The target was the delta subunit of DNA polymerase III from Gammaproteobacteria, or possibly one domain of it. The binding site combined loops with nearby helix and strand residues, and it was rich in proline, glycine and alanine.

Target sequence: MSDQAAGLRAWQRQRESWPLLVLGEPRRGALESLLSSLNERSGRRWAPVTLAEAPRAAPGHALLWVESRPVDATLDYRWLKRMAVDVGPLPTLLHLESAAISQARLDNLSVAARRFLGVELSQDPASWLMP

The binder was a 123-residue nanobody with this starting sequence: EVQLLESGGGEVQPGGSLRLSCAASGFTVSSDRMSWYRQAPGKQREWVSVIRRSGNTWYAESVKGRFTISRDNAKNTLYLQMSSLRAEDTAVYYCVRWPRDRGGGSPGHVPYWGQGTLVTVKP

The two are predicted to dock like this:
């Protein structure tokens, strides 16, 4: 396969993808696995963008990587606030690093995000795609 | 075919007011999340305001209290009422549509952008 053909196919794939703002610090390799699963479930290709890239990319959806052991209890909210300030409140899918993360923690975050930032959090991709 | 056409830009004195309009065709403005973005010369694009399907609105901190986003469903038009304008509000303003995903089909480009309307606040 020539480098030209590979480059053209990569360019075509990038044009067909939807920008996805990724919040948090995903582990190396895990984001790729998550995106592959999300692409299959949603029927579209997501191209991750960082918060620094977001003003130019203008993503319509976000994903928050929820750590099992955050540096402090406000970490997730601070990511959502930075998003809301920089690119506005986007519908945000929660990806949990561990199943052990308590539902009470997620519920508290969801209430605060909705009330103070206008951010709707979902754990289900279907709900997240239909805000 | 989806189209967004912004109008209402122009020159204004500091402290003045302008109302931007975004006439939409090919979809119903109340069915989708709609936003305003702006881009000043030599700067990155900046989010300004959003109105959701529910009618709930949010604003960037730099415009909160001075700008109001609204829509008129009968005219299928999105608005940005700007008041207390400042020199730093000088920019090309863009109407932006975020369609609901109905699954399947050709996804097209998301979001959909208008052509922009220039607002100049004189120094």
């Amino acid at each position: 396969m020539s480098d030209q053909a590979a480059g053209l196919r990569a360019w075509q794939r990038q044009r067909e993808s939807w920008p996805l703002l990724v919040l948090g610090e995903p582990r190396r390799g895990a984001l790729e696995s998550l995106l592959s699963s999300l692409n299959e479930r949603s029927g579209r290709r997501w191209a991750p963008v960082t918060l620094a890239e977001a003003p130019r990319a203008a993503p319509g959806h976000a994903l928050l990587w929820v750590e099992s052991r955050p540096v402090d209890a406000t970490l997730d909210y601070r990511w959502l606030k930075r998003m809301a300030v920089d690119v506005g409140p986007l519908p945000t899918l929660l990806h949990l690093e561990s199943a052990a993360i308590s539902q009470a923690r997620l519920d508290n975050l969801s209430v605060a995000a909705r009330r103070f930032l206008g951010v709707e959090l979902s754990q289900d991709p279907a709900s997240w795609l239909m805000p | 075919e989806v189209q967004l056409l912004e109008s209402g830009g122009g020159e204004v004195q500091p402290g003045g007011s302008l109302r931007l309009s975004c006439a939409a065709s090919g979809f119903t403005v109340s069915s989708d999340r709609m936003s305003w973005y702006r881009q000043a010369p030599g700067k990155q694009r900046e989010w300004v305001s959003v109105i959701r399907r529910s009618g709930n609105t949010w604003y960037a901190e730099s415009v909160k209290g001075r700008f109001t986003i609204s829509r008129d469903n009968a005219k299928n038009t999105l608005y940005l009422q700007m008041s207390s304008l400042r020199a730093e509000d000088t920019a090309v303003y863009y109407c932006v549509r975020w369609p609901r995903d109905r699954g399947g089909g050709s996804p097209g480009h998301v979001p959909y952008w208008g052509q922009g309307t220039l607002v100049t606040v004189k120094p």

Residues are numbered sequentially along each chain, not by an antibody scheme. All structures and binding changes described here were predicted by computation, not observed in experiments. Each step mutated the binder and was compared with the parent sequence, meaning the best design up to that point.

Step 1 changed Trp58, in CDR2, to Leu, and the variant ranked far lower. The tryptophan had rested against Pro89, Leu117 and Gly118 of the target. No reliable pose emerged with leucine, which was probably too small to cover the same patch.

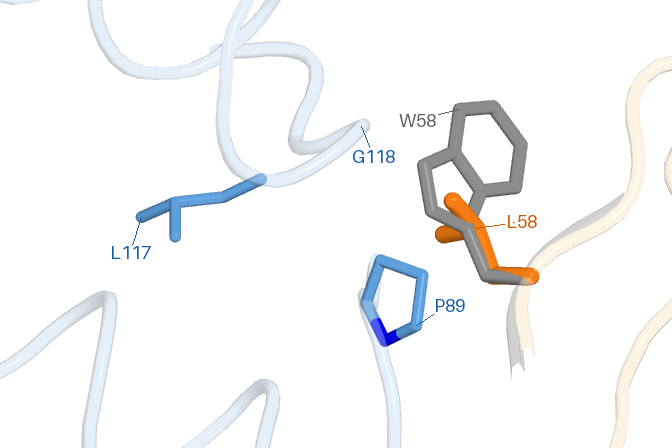
Trp58 to Leu, overlaid on the parent pose, with the old side chain in gray, the new one in orange and target Pro89, Leu117 and Gly118 in blue. Here and below, any dashes link polar atoms that lie close in one sampled model; the text counts only contacts that most of the models share.

In step 2, Pro111 to Leu in CDR3 underperformed in silico. The proline had only grazed target Ala58, and the variant could not be placed with confidence. So slight a contact hardly explained the loss, and proline's restraint on the loop may have mattered more.

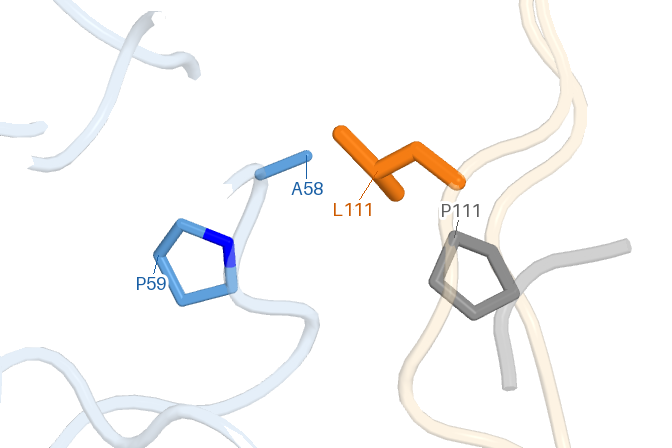
Pro111 to Leu, beside target Ala58 and Pro59.

Step 3, Arg33 to Thr in CDR1, gave a variant predicted to bind far more weakly. The arginine had hydrogen bonded to the backbone of target Gly60 and lain against that residue and Pro91. The short, branched threonine presumably lacked the reach, although its pose was too uncertain to confirm this.

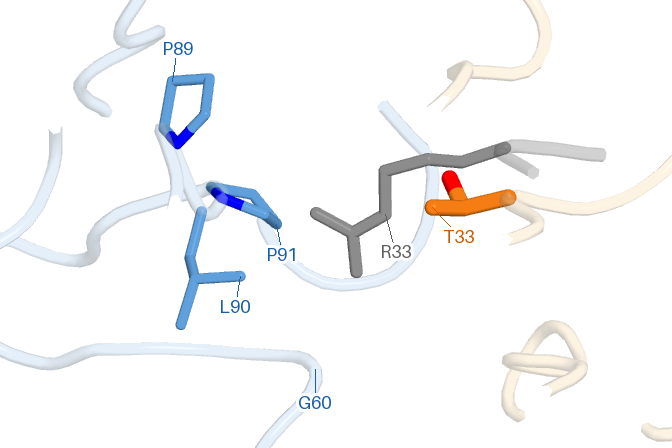
Arg33 to Thr, near target Gly60, Pro89, Leu90 and Pro91.

With Arg33 to Glu in step 4, the modelled interaction got weaker. Again there was no dependable pose. A carboxylate cannot donate a hydrogen bond to a backbone carbonyl, so glutamate was unlikely to reproduce the link to target Gly60.

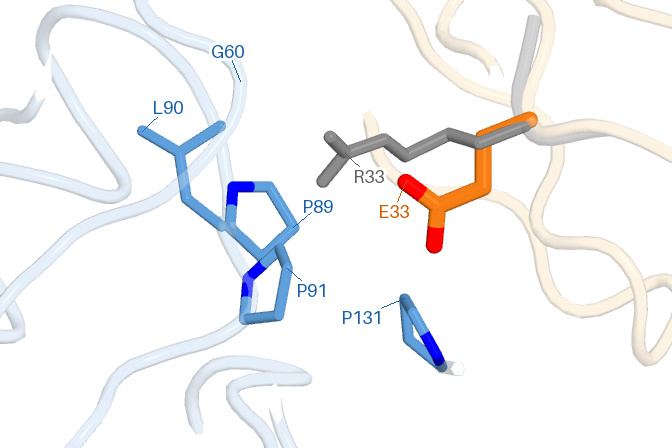
Arg33 to Glu, overlaid on the parent pose, with target Gly60, Pro91 and Pro131.

Arg33 to Ala, in step 5, was computed to be unfavorable. It removed the atoms that had reached target Gly60 and Pro91 and left the pose unresolved. Neutral and acidic replacements had all lost ground, suggesting a need for arginine's length and hydrogen bond donors. The contacts did not show why threonine fared worst.

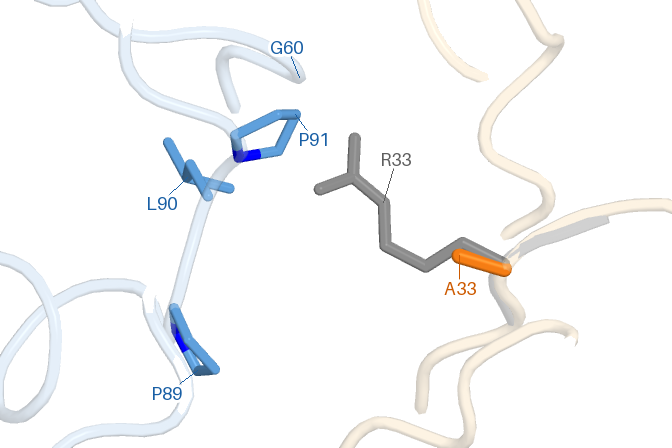
Arg33 to Ala, overlaid on the parent pose, with target Gly60, Pro89 and Pro91.

Step 6 changed Trp58 to Gly and underperformed by a wide margin in silico. No side chain remained to cover target Pro89, Leu117 and Gly118, and no trustworthy pose was found. Together with the leucine result, this implied that the patch favored a broad, flat ring.

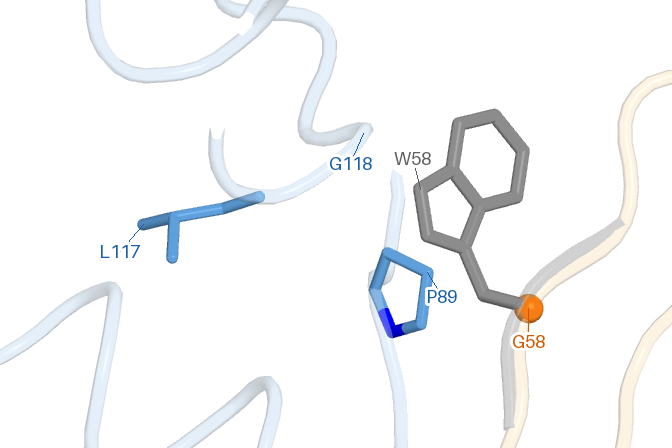
Trp58 to Gly, overlaid on the parent pose, with target Pro89, Leu117 and Gly118.

Step 7 changed Val110, in CDR3, to Tyr, and the variant was predicted to bind far more tightly. Valine had contacted only Trp18 of the target, whereas tyrosine lay against both Trp18 and Pro19 and hydrogen bonded to His61. A longer aromatic side chain with a polar tip seemed to suit this cluster of rings. Elsewhere, binder Pro107 met target Glu16, while binder Arg52 lost its hydrogen bond to the backbone of target Pro89. This variant became the parent sequence.

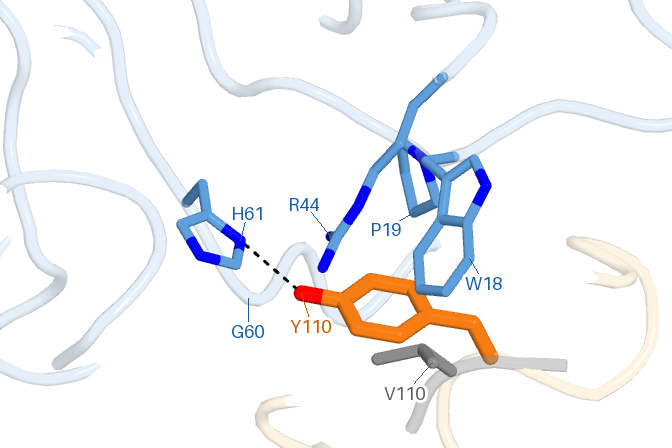
Val110 to Tyr, among target Trp18, Pro19, Arg44, Gly60 and His61.

In step 8, Trp98 to Tyr in CDR3 ranked far higher. Both residues hydrogen bonded to the backbone of target Ala58 and covered the adjoining Pro59 and Gly60. Tyrosine gave up close packing against target Ala58, while Tyr37 in the binder framework gained contact with target Pro55. The smaller ring may have let the surfaces settle together, though these modest changes did not fully explain so large a gain. Tyr98 joined Tyr110 in the parent sequence.

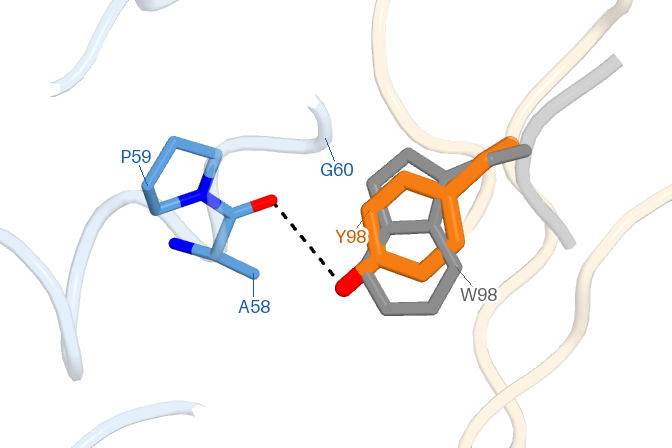
Trp98 to Tyr, beside target Ala58, Pro59 and Gly60.

Pro107 to Ala in CDR3, step 9, left the modelled interaction essentially unchanged. A glancing contact with target Glu16 became an equally faint one with Arg15, and binder Val50 lost contact with target Pro89. The proline ring apparently contributed little, and the mutation was not kept at this step.

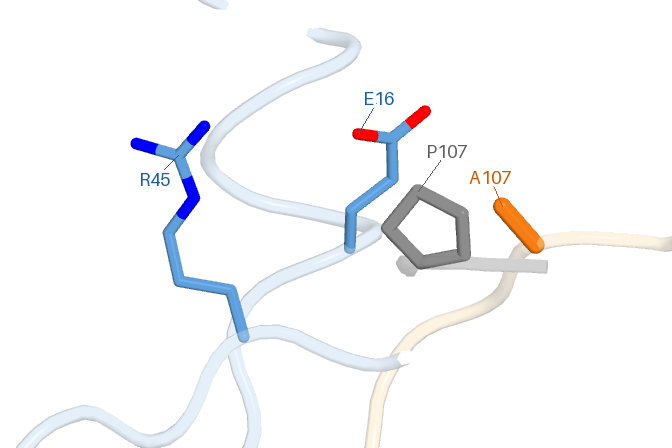
Pro107 to Ala, with target Glu16 and Arg45.

Step 10, Arg100 to Tyr in CDR3, was computed to be unfavorable. The arginine had no consistent partner, whereas tyrosine leaned on target Pro131. The contacts did not explain the decline, but they showed that an added contact need not improve a design.

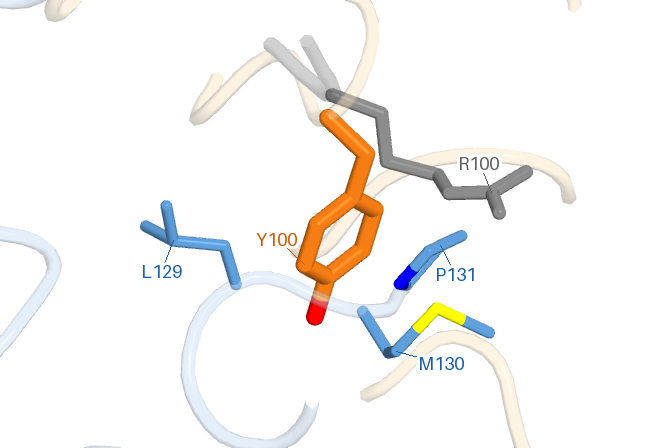
Arg100 to Tyr, near target Leu129, Met130 and Pro131.

After Tyr110 to Arg in step 11, the modelled interaction got much weaker. In the model of this parent sequence, tyrosine only brushed target Trp18, and arginine merely skimmed target Arg15, Ser17 and Pro19. These light contacts revealed little, but a flexible cation was plausibly a poor substitute for a ring near Trp18 and Pro19.

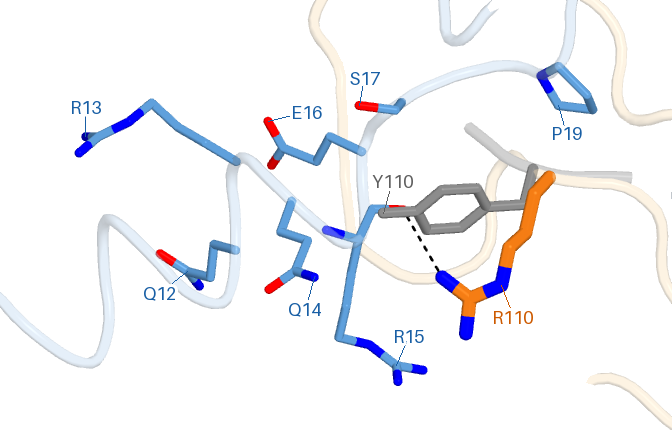
Tyr110 to Arg, near target Arg15, Glu16, Ser17 and Pro19.

Step 12 changed Pro99, in CDR3, to Gln and ranked about level with the parent sequence, which was retained. Proline had made marginal contact with target Trp18, and glutamine found no lasting partner, so little was apparently gained or lost.

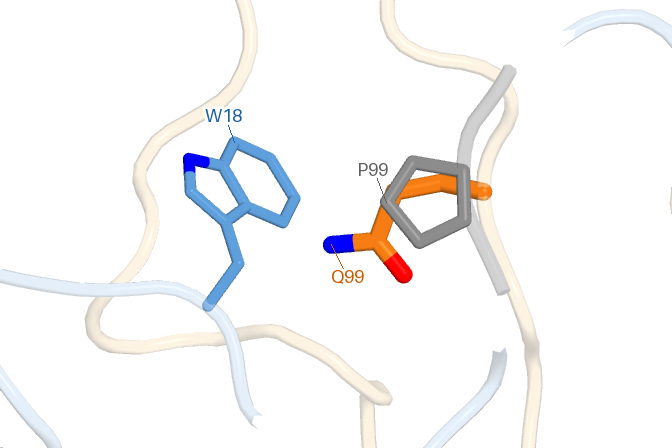
Pro99 to Gln, with target Trp18.

The Pro111 to Phe variant of step 13 was predicted to bind more weakly. Proline by now sat against target Ala58, while phenylalanine reached target Gln14 instead. Binder Tyr98 lost its hydrogen bond to target Ala58, and binder Arg33 its packing against target Gly60. As with leucine, extra bulk or lost rigidity may have disturbed the loop.

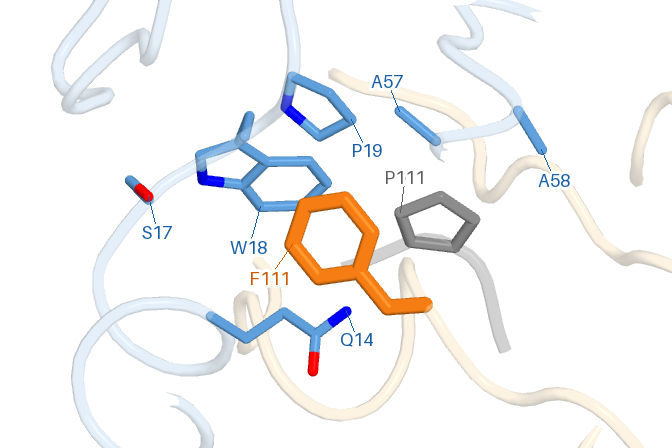
Pro111 to Phe, among target Gln14, Trp18, Pro19 and Ala58.

In step 14, Tyr98 to Arg underperformed severely in silico. Arginine lay along target Ala58 and Pro59 and hydrogen bonded to the backbone of both, but left Gly60, which tyrosine had covered. Binder Val50 also parted from target Pro89, and binder Arg52 lost its hydrogen bond to target Gly118. The additional bond at position 98 apparently could not make up for an aromatic face.

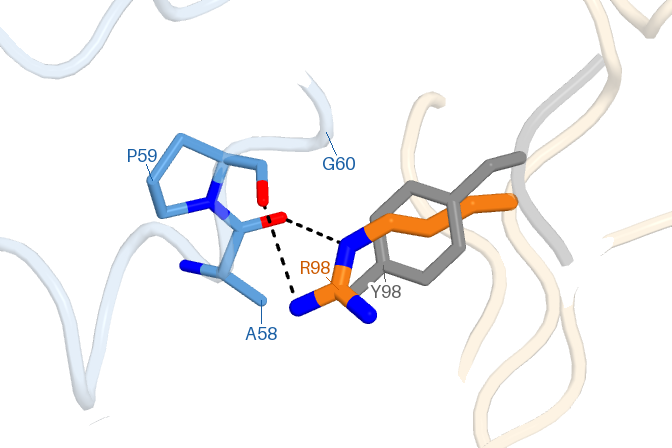
Tyr98 to Arg, beside target Ala58, Pro59 and Gly60.

Step 15 combined Tyr110 to Leu with Pro111 to Ala and ranked far lower. Leucine packed against target Trp18 and Pro19, more than tyrosine did in the parent sequence, but alanine kept only a trace of proline's contact with target Ala58. Binder Trp58 picked up target Phe116, while binder Tyr37 lost target Pro55 and binder Tyr98 lost its hydrogen bond. The loop may have been seated differently, but neither mutation could be blamed alone.

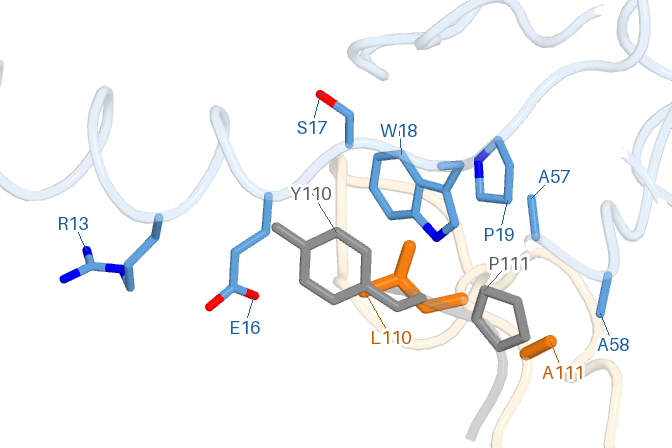
Tyr110 to Leu and Pro111 to Ala, near target Trp18, Pro19, Ala57 and Ala58.

Arg102 to Val and Gly104 to Leu, made together in CDR3 in step 16, were computed to be roughly neutral. Position 102 exchanged target Met130 for Arg44 and Leu129, position 104 lost a faint contact with target Gly43, and binder Val50 came away from target Pro89. Gains and losses may have cancelled, and the pair was not carried forward.

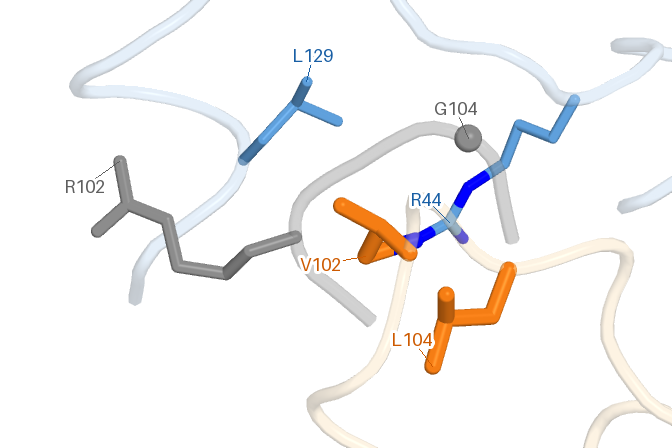
Arg102 to Val and Gly104 to Leu, with the parent binder overlaid on the new pose, near target Arg44 and Leu129.

Step 17, Tyr98 to Gln, made the modelled interaction far weaker. Glutamine hydrogen bonded to the backbone of target Ala58 and Pro59 and still touched Gly60, but no longer packed against Pro59. Binder Arg33 moved from target Gly60 and Pro91 to Pro89 and Leu90. Like arginine, glutamine added a hydrogen bond yet ranked lower, again pointing to the value of a ring at position 98.

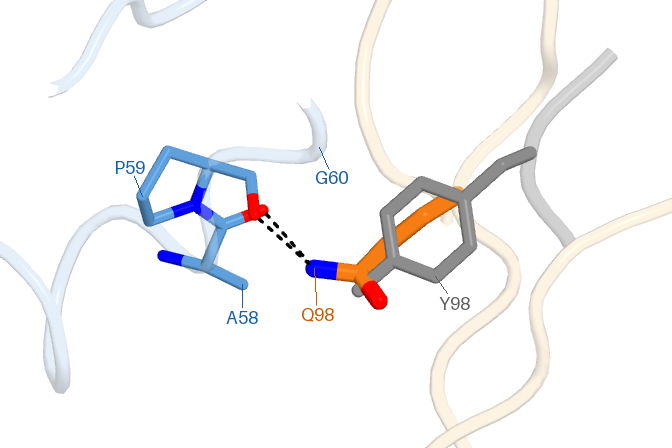
Tyr98 to Gln, beside target Ala58, Pro59 and Gly60.

Step 18 paired Pro99 to Ala with Pro107 to Ala and outperformed the parent sequence in silico. Position 99 still only grazed target Trp18, but the pose shifted. Ala107 left target Glu16, packed against target Leu129 and hydrogen bonded through its backbone to target Arg44. Binder Gly108 formed a backbone-to-backbone hydrogen bond with target Leu129, and binder Trp47 and Arg102 gained target Asp86 and Trp18, respectively. In exchange, binder Arg33 and Val50 lost their packing against target Gly60 and Pro89, and binder Arg45 lost its hydrogen bond to target Arg56.

Removing two prolines may have freed CDR3 to adopt a new shape. Pro107 to Ala had been neutral alone and Pro99 to Ala was never tested alone, so the gain could be assigned only to the pair. Both were kept.

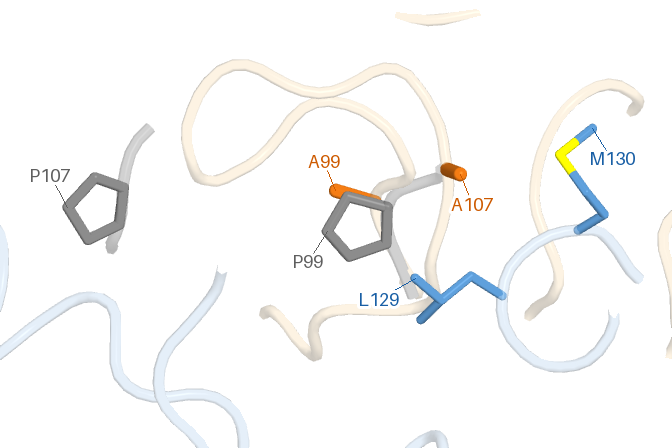
Pro99 to Ala and Pro107 to Ala, with the parent binder overlaid on the new pose, near target Leu129 and Met130.

The best design overall thus carried Tyr98, Ala99, Ala107 and Tyr110. It ranked far higher than the starting sequence, and its interface was modelled with confidence.

Final sequence: EVQLLESGGGEVQPGGSLRLSCAASGFTVSSDRMSWYRQAPGKQREWVSVIRRSGNTWYAESVKGRFTISRDNAKNTLYLQMSSLRAEDTAVYYCVRYARDRGGGSAGHYPYWGQGTLVTVKP

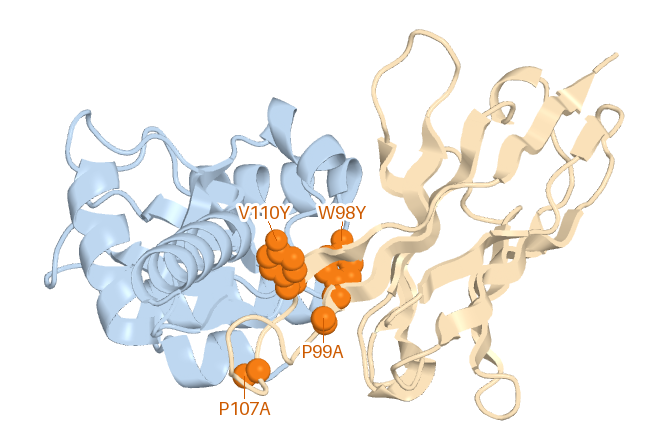
The final complex, with the target in pale blue, the binder in pale orange and the side chains that differ from the start as orange spheres.

Against this target, the predictions favored aromatic rings laid over proline and glycine surfaces, supported by hydrogen bonds to exposed backbone. Among the residues tested, the preferred ones were binder Trp58 over target Pro89 and Gly118, binder Tyr98 along target Ala58 to Gly60, and binder Tyr110 against target Trp18 and Pro19. The long binder Arg33 was favored beside target Pro91, and the compact binder Pro111 beside target Ala58. Alanines at binder positions 99 and 107 were favorable together, in a pose that brought the CDR3 backbone to target Arg44 and Leu129.

The predictions disfavored small or aliphatic residues at binder position 58, shorter ones at 33, flexible polar chains in place of either tyrosine, bulky residues at 111 and tyrosine at 100. Extra contacts or hydrogen bonds did not compensate for those changes.